# Editing a nanobody against an abasic site processing protein

The target, an abasic site processing protein from Schleiferilactobacillus: MCGRFYIDVRRNKRLREMADQLAAHDMPVKTGEVFPSDHTALIVPHDGKMALGSVVWGFPGFKPKQLIINARAESVMVKEMFKAPFTRERCVFPMSGFFEWTKDKEKNYFTDPEGHVLLVAGFLAHFPEGTRSIIMTTKPNATVAKVHDRMPLLIPHKDLKKWLFDTNYAVNRLTEEMADLNSTTDDPDAVLS

The starting nanobody: QVQLQESGGGLVQPGGSLRLSCAASGDGFSLMPVGWYRQAPGHQRELVAVKNTDGSTRYTESVKGRFTISRDNARKMVYLQMNSLKPEDTAVYYCNAVRYLSGLGYSALQDYWGQGTQVTVSS

Predicted structure:
């Protein structure tokens, strides 16, 4: 389960610019460690173009205060609650990296080997509570598999527009293998000494 | 859809003045908040001034009293009058326009940016 990620506005200029622009227009988003139910910075589709959104992470579940925060790529096209939103309104979660824990509760932080922003696949759905986002997950690559049995579905930067606007591309992406990542147990908030 | 092009940058002595212009093309300009940002070498891009559609303005602290943002909706122009220029004002200045998106069930915007114009204040 991918339930935590990081927006490093100190080290990542692009993420800082996105967060600052949203805040300048009264659309603030969580930075640093981002949790389910936070307002998150998303790249969203609108009328054939990209837009920058502030969207709550997590679909309302069947019980009060329950959240559904992940959708598996392997089943998104067959689960009734996911198929139409995935087909209609895909989004991207830009992030510095994401967290996963070992069975022994050791926190691991996964990032791009070259320090680029990770683009994580997601989609939007509309509820009485408002519009909500969900992160898509897939089988782990070799790096994440040492820690956990799921990882976020990653989108290559060159494919950002295709993910958002080309449903045939998006369906084909569901079965592709994920590129390697760096892993560390270092806290991204820590000051290096 | 909206395209922005800055002009009016150049070299000026400390204490001098410049007026930056930004020409907009495309529909809906009058409904969009507009702004100016600047980026010095080795620094992040920073807000300089915003003019909202209700006419309210906001300035970063270092330029208050010296810079004035204005607009002409009929001509689709945004201006930045820069007075009492200092060497620390040296940067590439970018025009920005924002389209708010409505009816989504969440807050969203689209950004439009110009190519930038260089302002250099000699020391």
């Amino acid at each position: 389960m991918c339930g935590r990620f990081y927006i490093d506005v100190r080290r990542n200029k692009r993420l800082r610019e996105m967060a600052d622009q949203l805040a300048a227009h009264d659309m603030p988003v969580k930075t640093g460690e981002v949790f389910p139910s936070d307002h998150t910075a998303l790249i969203v589709p609108h009328d054939g173009k990209m837009a920058l959104g502030s969207v709550v992470w997590g679909f309302p579940g069947f019980k009060p205060k329950q959240l559904i925060i992940n959708a598996r790529a392997e089943s998104v096209m067959v689960k009734e609650m996911f198929k139409a939103p995935f087909t209609r309104e895909r989004c991207v979660f830009p992030m510095s990296g994401f967290f996963e824990w070992t069975k022994d509760k050791e926190k691991n932080y996964f990032t791009d080997p070259e320090g680029h922003v990770l683009l994580v696949a997601g989609f939007l759905a509309h509820f009485p509570e408002g519009t909500r986002s969900i992160i898509m997950t897939t089988k782990p690559n070799a790096t994440v598999a040492k820690v956990h049995d799921r990882m976020p579905l990653l989108i290559p930067h060159k494919d950002l527009k295709k993910w958002l606007f080309d449903t045939n591309y998006a369906v084909n992406r569901l079965t592709e293998e994920m590129a390697d990542l760096n892993s560390t147990t270092d806290d991204p908030d820590a000051v290096l000494s | 859809q909206v395209q922005l092009q800055e002009s009016g940058g150049g070299l000026v002595q400390p204490g001098g003045s410049l007026r930056l212009s930004c020409a907009a093309s495309g529909d809906g300009f009058s409904l969009m908040p507009v702004g100016w940002y600047r980026q010095a070498p080795g620094h992040q891009r920073e807000l300089v001034a915003v003019k909202n559609t209700d006419g309210s303005t906001r300035y970063t602290e270092s330029v208050k009293g010296r810079f004035t943002i204005s607009r002409d909706n009929a001509r689709k122009m945004v201006y930045l009058q820069m007075n009492s220029l200092k060497p620390e004002d040296t940067a590439v200045y970018y025009c920005n326009a924002v389209r708010y998106l409505s009816g989504l069930g969440y807050s969203a915007l689209q950004d439009y940016w110009g190519q930038g114009t260089q302002v250099t204040v000699s020391s």

The site spans a target helix carrying Q21 and H25, the adjoining loop at M27, and strands that include H46, A51 to V55, and T131. The nanobody binder meets it mainly through CDR3. Numbering is sequential along each chain, with no antibody scheme. All structures and binding outcomes here are computed, not measured.

## L101F+Q110L

What does L101F+Q110L do to the starting design? Computed binding drops sharply. In CDR3, L101 rests on target H46 and Q110 on target A51. Both replacements are hydrophobic, but the variant has no reliable pose to show which causes trouble.

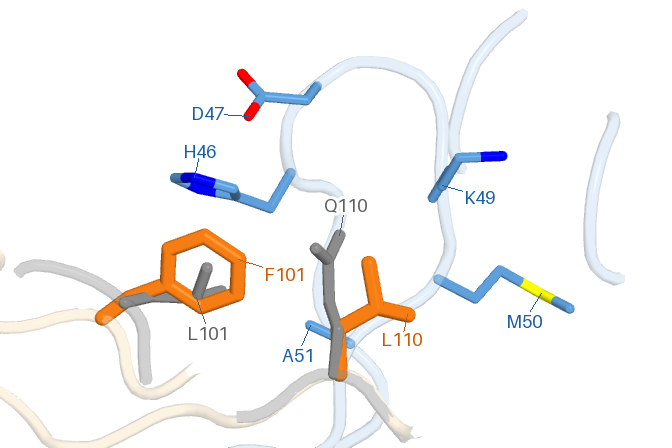
Q110L and L101F near target H46, K49 and A51, with old side chains gray, new ones orange and target residues blue. Each close-up shows one of several predicted models, with close polar atoms joined by dashes; only those that persist from model to model count as bonds in the text.

## G105Y+L109N

How does G105Y+L109N fare? It is predicted to bind far worse, and its placement is uncertain. Binder G105 and L109 make backbone hydrogen bonds to target T131 and L52, respectively. Tyrosine may crowd the first, while polar asparagine may poorly replace leucine against target H25 and M27.

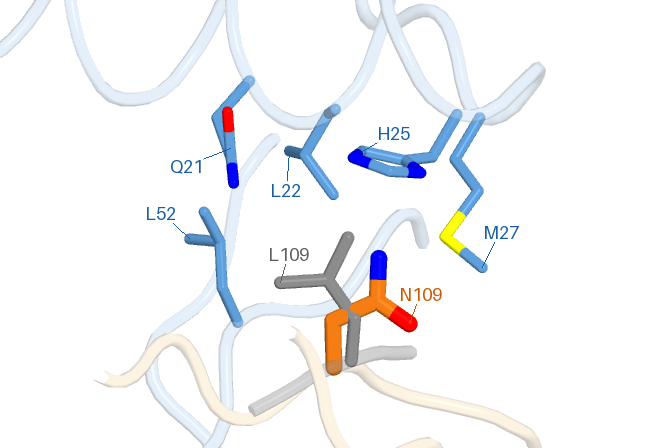
L109N overlaid on the earlier pose, with target H25, M27 and L52.

## N96D+G105S

What about N96D+G105S? The modelled interface deteriorates badly, leaving no dependable pose. Binder N96 only grazes target Q21, but aspartate adds a charge there. Even serine might restrict the backbone shape that G105 uses to meet target T131.

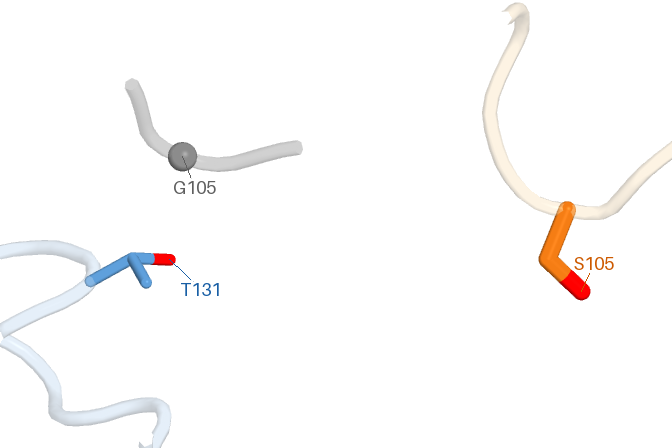
G105S overlaid on the earlier pose, beside target T131.

## V98N+S107D

What follows from V98N+S107D? A much weaker binder is expected, with no convincing placement. Binder V98 lies against target H25, while S107 touches target M27 and pairs with the target's S54 backbone. Amide and charged groups may be costly to bury here.

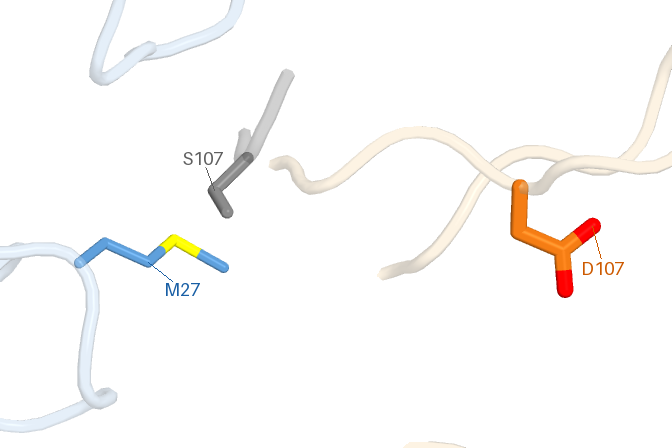
S107D overlaid on the earlier pose, beside target M27.

## Y100R+L109G

How does Y100R+L109G compare? It underperforms heavily in silico, without settling into a pose. Binder Y100 hydrogen-bonds to target H25 and, with L109, covers that residue and target M27. Losing both the ring and the leucine side chain probably leaves this patch poorly covered.

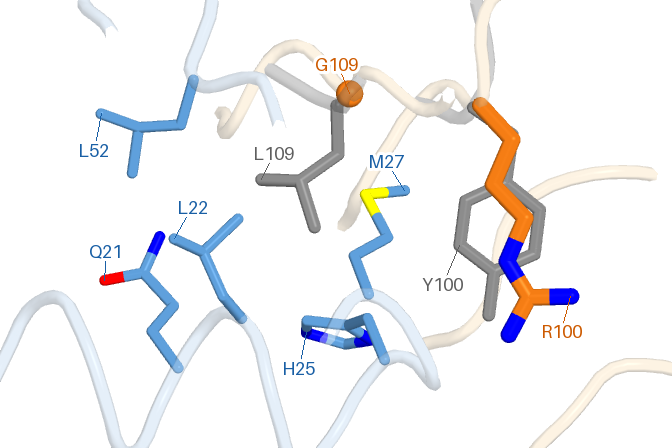
L109G and Y100R near target H25, M27 and L52.

## L101M+G105T

Where does L101M+G105T lead? Computed binding falls steeply, and no trustworthy pose emerges. Methionine keeps the binder hydrophobic beside target H46, whereas threonine puts a branched side chain by target T131. Every G105 replacement has fared poorly, suggesting a need for glycine, though each had a partner edit.

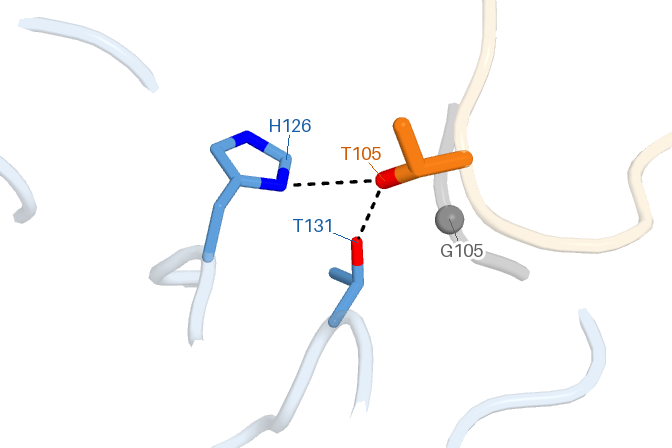
G105T near target H126 and T131.

## V98A+Q110I

What happens with V98A+Q110I? It is predicted to bind worse. The pose shifts, with binder A98 still on target H25 and I110 touching target K49 as well as A51. Alanine may cover the histidine less fully, but the contacts give no clear explanation.

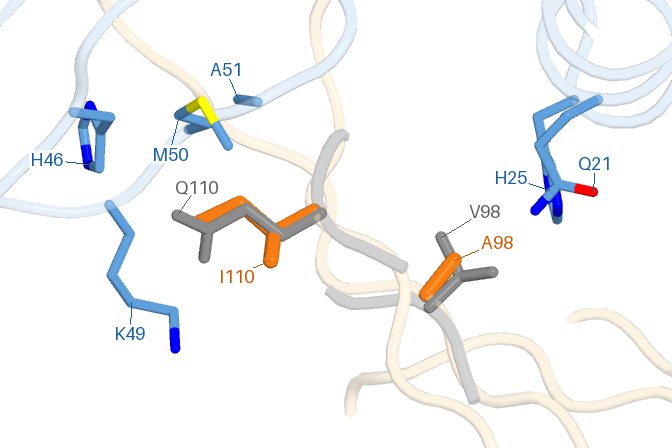
Q110I and V98A near target H25, K49 and A51.

## N52L+Q110L

What is the effect of N52L+Q110L? The modelled interface improves, making this the best design so far, and both edits carry forward. The pose shifts. In CDR2, N52 has no steady contact, whereas leucine brushes target A24 and H25. Binder L110 keeps the contact with target A51, whose methyl group plausibly suits leucine better than glutamine. Neither edit can claim sole credit, but this result casts suspicion on L101F in the first round.

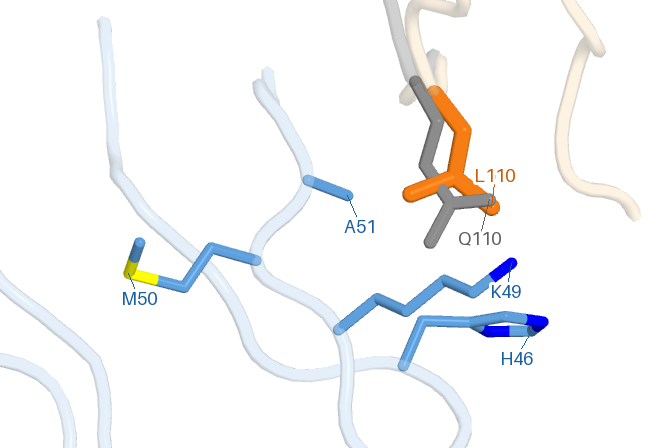
Q110L near target H46, K49, M50 and A51.

## Y100Q+L110F

How does Y100Q+L110F perform? Computed binding goes down relative to the best design so far. Binder F110 spreads beyond target A51 onto H46, K49 and M50. Binder Q100 keeps target M27 but loses tyrosine's hydrogen bond and packing with target H25, which may outweigh the added contact.

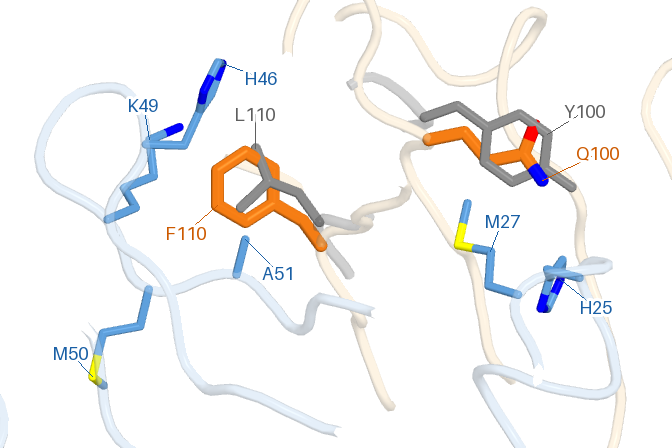
L110F and Y100Q near target H25, M27, H46 and A51.

## L104F+L109T

What does L104F+L109T bring? It is expected to be a far weaker binder, with an unresolved pose. Binder L104 bonds to target T131 through its backbone, which phenylalanine could also do. Binder L109 now nestles among target Q21, L22, H25, M27 and L52, a pocket that smaller, polar threonine probably fills poorly.

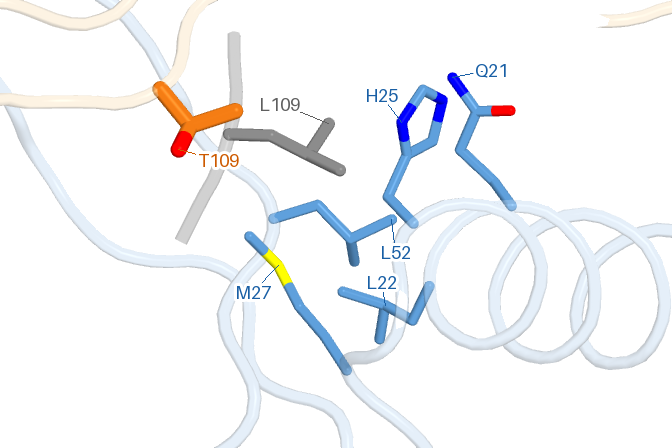
L109T overlaid on the earlier pose, among target Q21, L22, H25, M27 and L52.

## L101Y+L104F

And L101Y+L104F? It underperforms by a wide margin in silico. Binder Y101 still rests on target H46, and F104 keeps its bond to target T131 while adding a backbone-to-backbone one. Binder L110 loses target A51. The rings may displace the loop, though these modest changes hardly explain so large a drop.

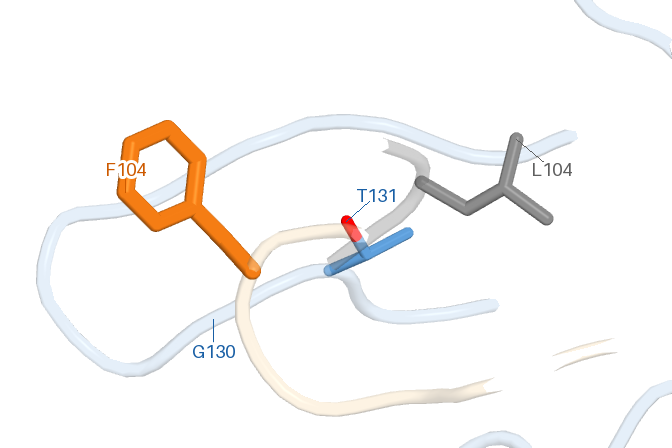
L104F near target G130 and T131, with the old binder overlaid on the new pose.

## P33L+S107L

What comes of P33L+S107L? The modelled interface deteriorates severely, and the binder cannot be reliably placed. P33 in CDR1 sits against target H25, and binder S107 against target M27. Leucine may overfill either spot. Aspartate at 107 also accompanied a large drop, so that position may need a small residue.

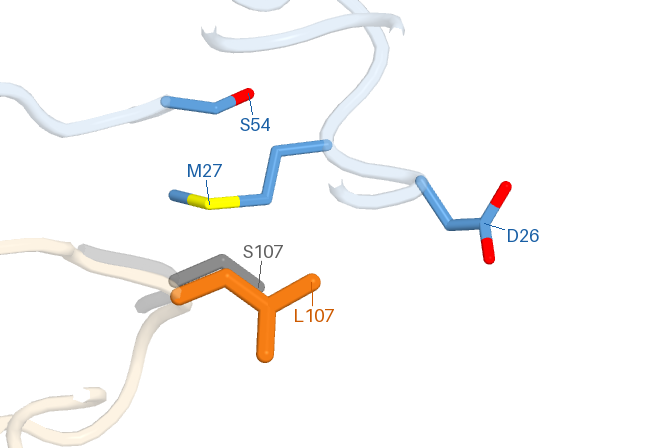
S107L near target D26, M27 and S54.

## R58K+D111N

How does R58K+D111N turn out? It is predicted to bind far better, and both edits join the best design so far. In CDR2, K58 keeps arginine's salt bridge to target D26 and hydrogen bond to the target's A24 backbone, giving up the bond to A23 but packing against A24. In CDR3, N111 keeps the hydrogen bond to target Q21, with less packing.

Framework residues Y37 and R45 also gain contact with target E17. Removing aspartate's negative charge may ease the approach to this acid-bearing helix, but the two edits are never tested separately.

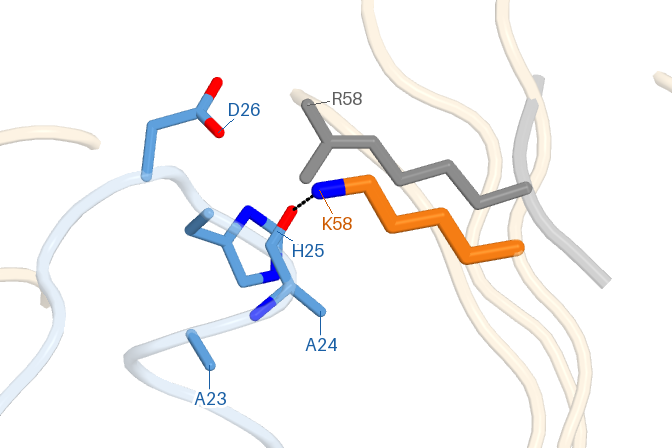
R58K near target A23, A24, H25 and D26.

## L101G+Y106F

What does L101G+Y106F change? Computed binding goes down. Binder G101 scarcely reaches target H46, while F106 keeps target V44, V55, L124 and T131 but loses G53. Binder L52 gains packing on target H25, yet binder Y37, G105 and L110 lose their contacts with target E17, T131 and A51, respectively. Removing the leucine side chain and the hydroxyl may loosen the loop.

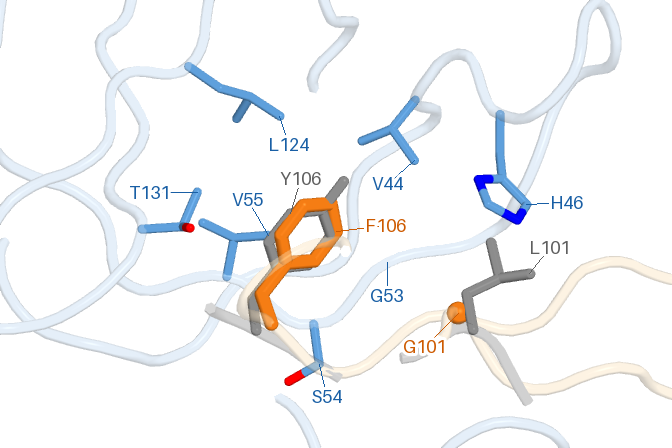
Y106F and L101G near target V44, H46, G53, V55 and L124.

## R99K+L104V

What results from R99K+L104V? Computed binding is essentially unchanged, so neither edit is kept. Binder position 99 loses its faint touch on target H46, and binder Y106 loses target G53. V104 preserves the backbone hydrogen bond to target T131, consistent with this position working mainly through its main chain.

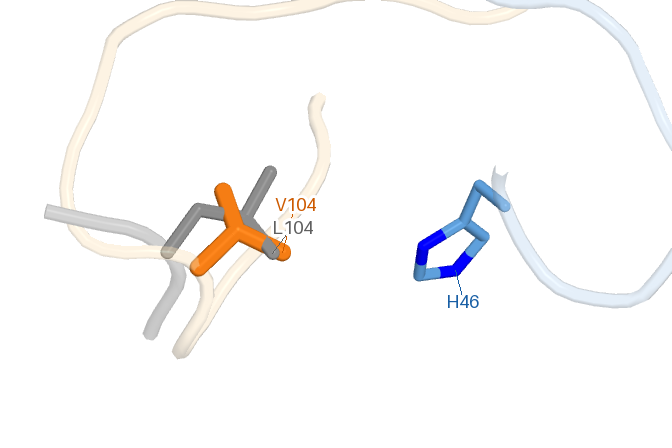
L104V, with target H46.

## L52N+L109V

How does L52N+L109V stand? It is expected to be a much weaker binder. The pose is different: binder N52 bonds to target R4, and V109 leaves the pocket by target H25 and M27 for target P36, L67 and I69. Because the starting design has N52 and occupies the original site, shortening L109 is the likelier cause.

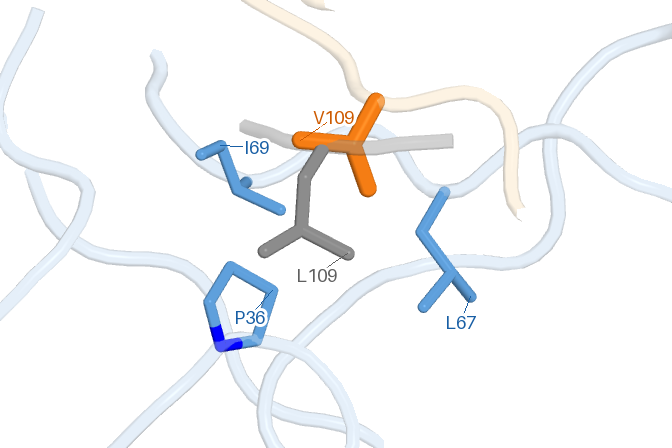
L109V near target P36, L67 and I69, with the old binder overlaid on the new pose.

## What the target wants

The best design overall carries N52L+R58K+Q110L+D111N. It has a confidently modelled interface and is predicted to bind far better than the start.

Its sequence: QVQLQESGGGLVQPGGSLRLSCAASGDGFSLMPVGWYRQAPGHQRELVAVKLTDGSTKYTESVKGRFTISRDNARKMVYLQMNSLKPEDTAVYYCNAVRYLSGLGYSALLNYWGQGTQVTVSS

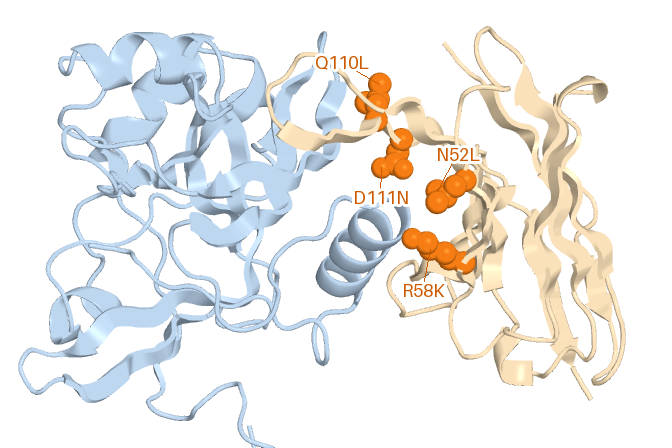
The final complex, with the target pale blue, the binder pale orange and side chains that differ from the start as orange spheres.

Edits always come in pairs, so preferences at single positions are inferences. The predictions favor a CDR3 whose backbone pairs with target T131, S54 and L52 through binder G105, S107 and L109. They favor glycine at 105, a small residue at 107, and leucine at 109 to fill the pocket by target H25 and M27. Binder P33, V98 and Y100 cover target H25, Y106 lies on the hydrophobic patch of target V44, V55 and L124, and L101 meets target H46.

Around this core, the models favor leucines at binder 52 and 110, lysine at 58 facing target D26, and a neutral amide at 111 facing target Q21, with framework Y37 and R45 against target E17. They disfavor replacing G105, shrinking L109, enlarging S107, removing the ring of Y100, and adding aromatic bulk at 101 or 104.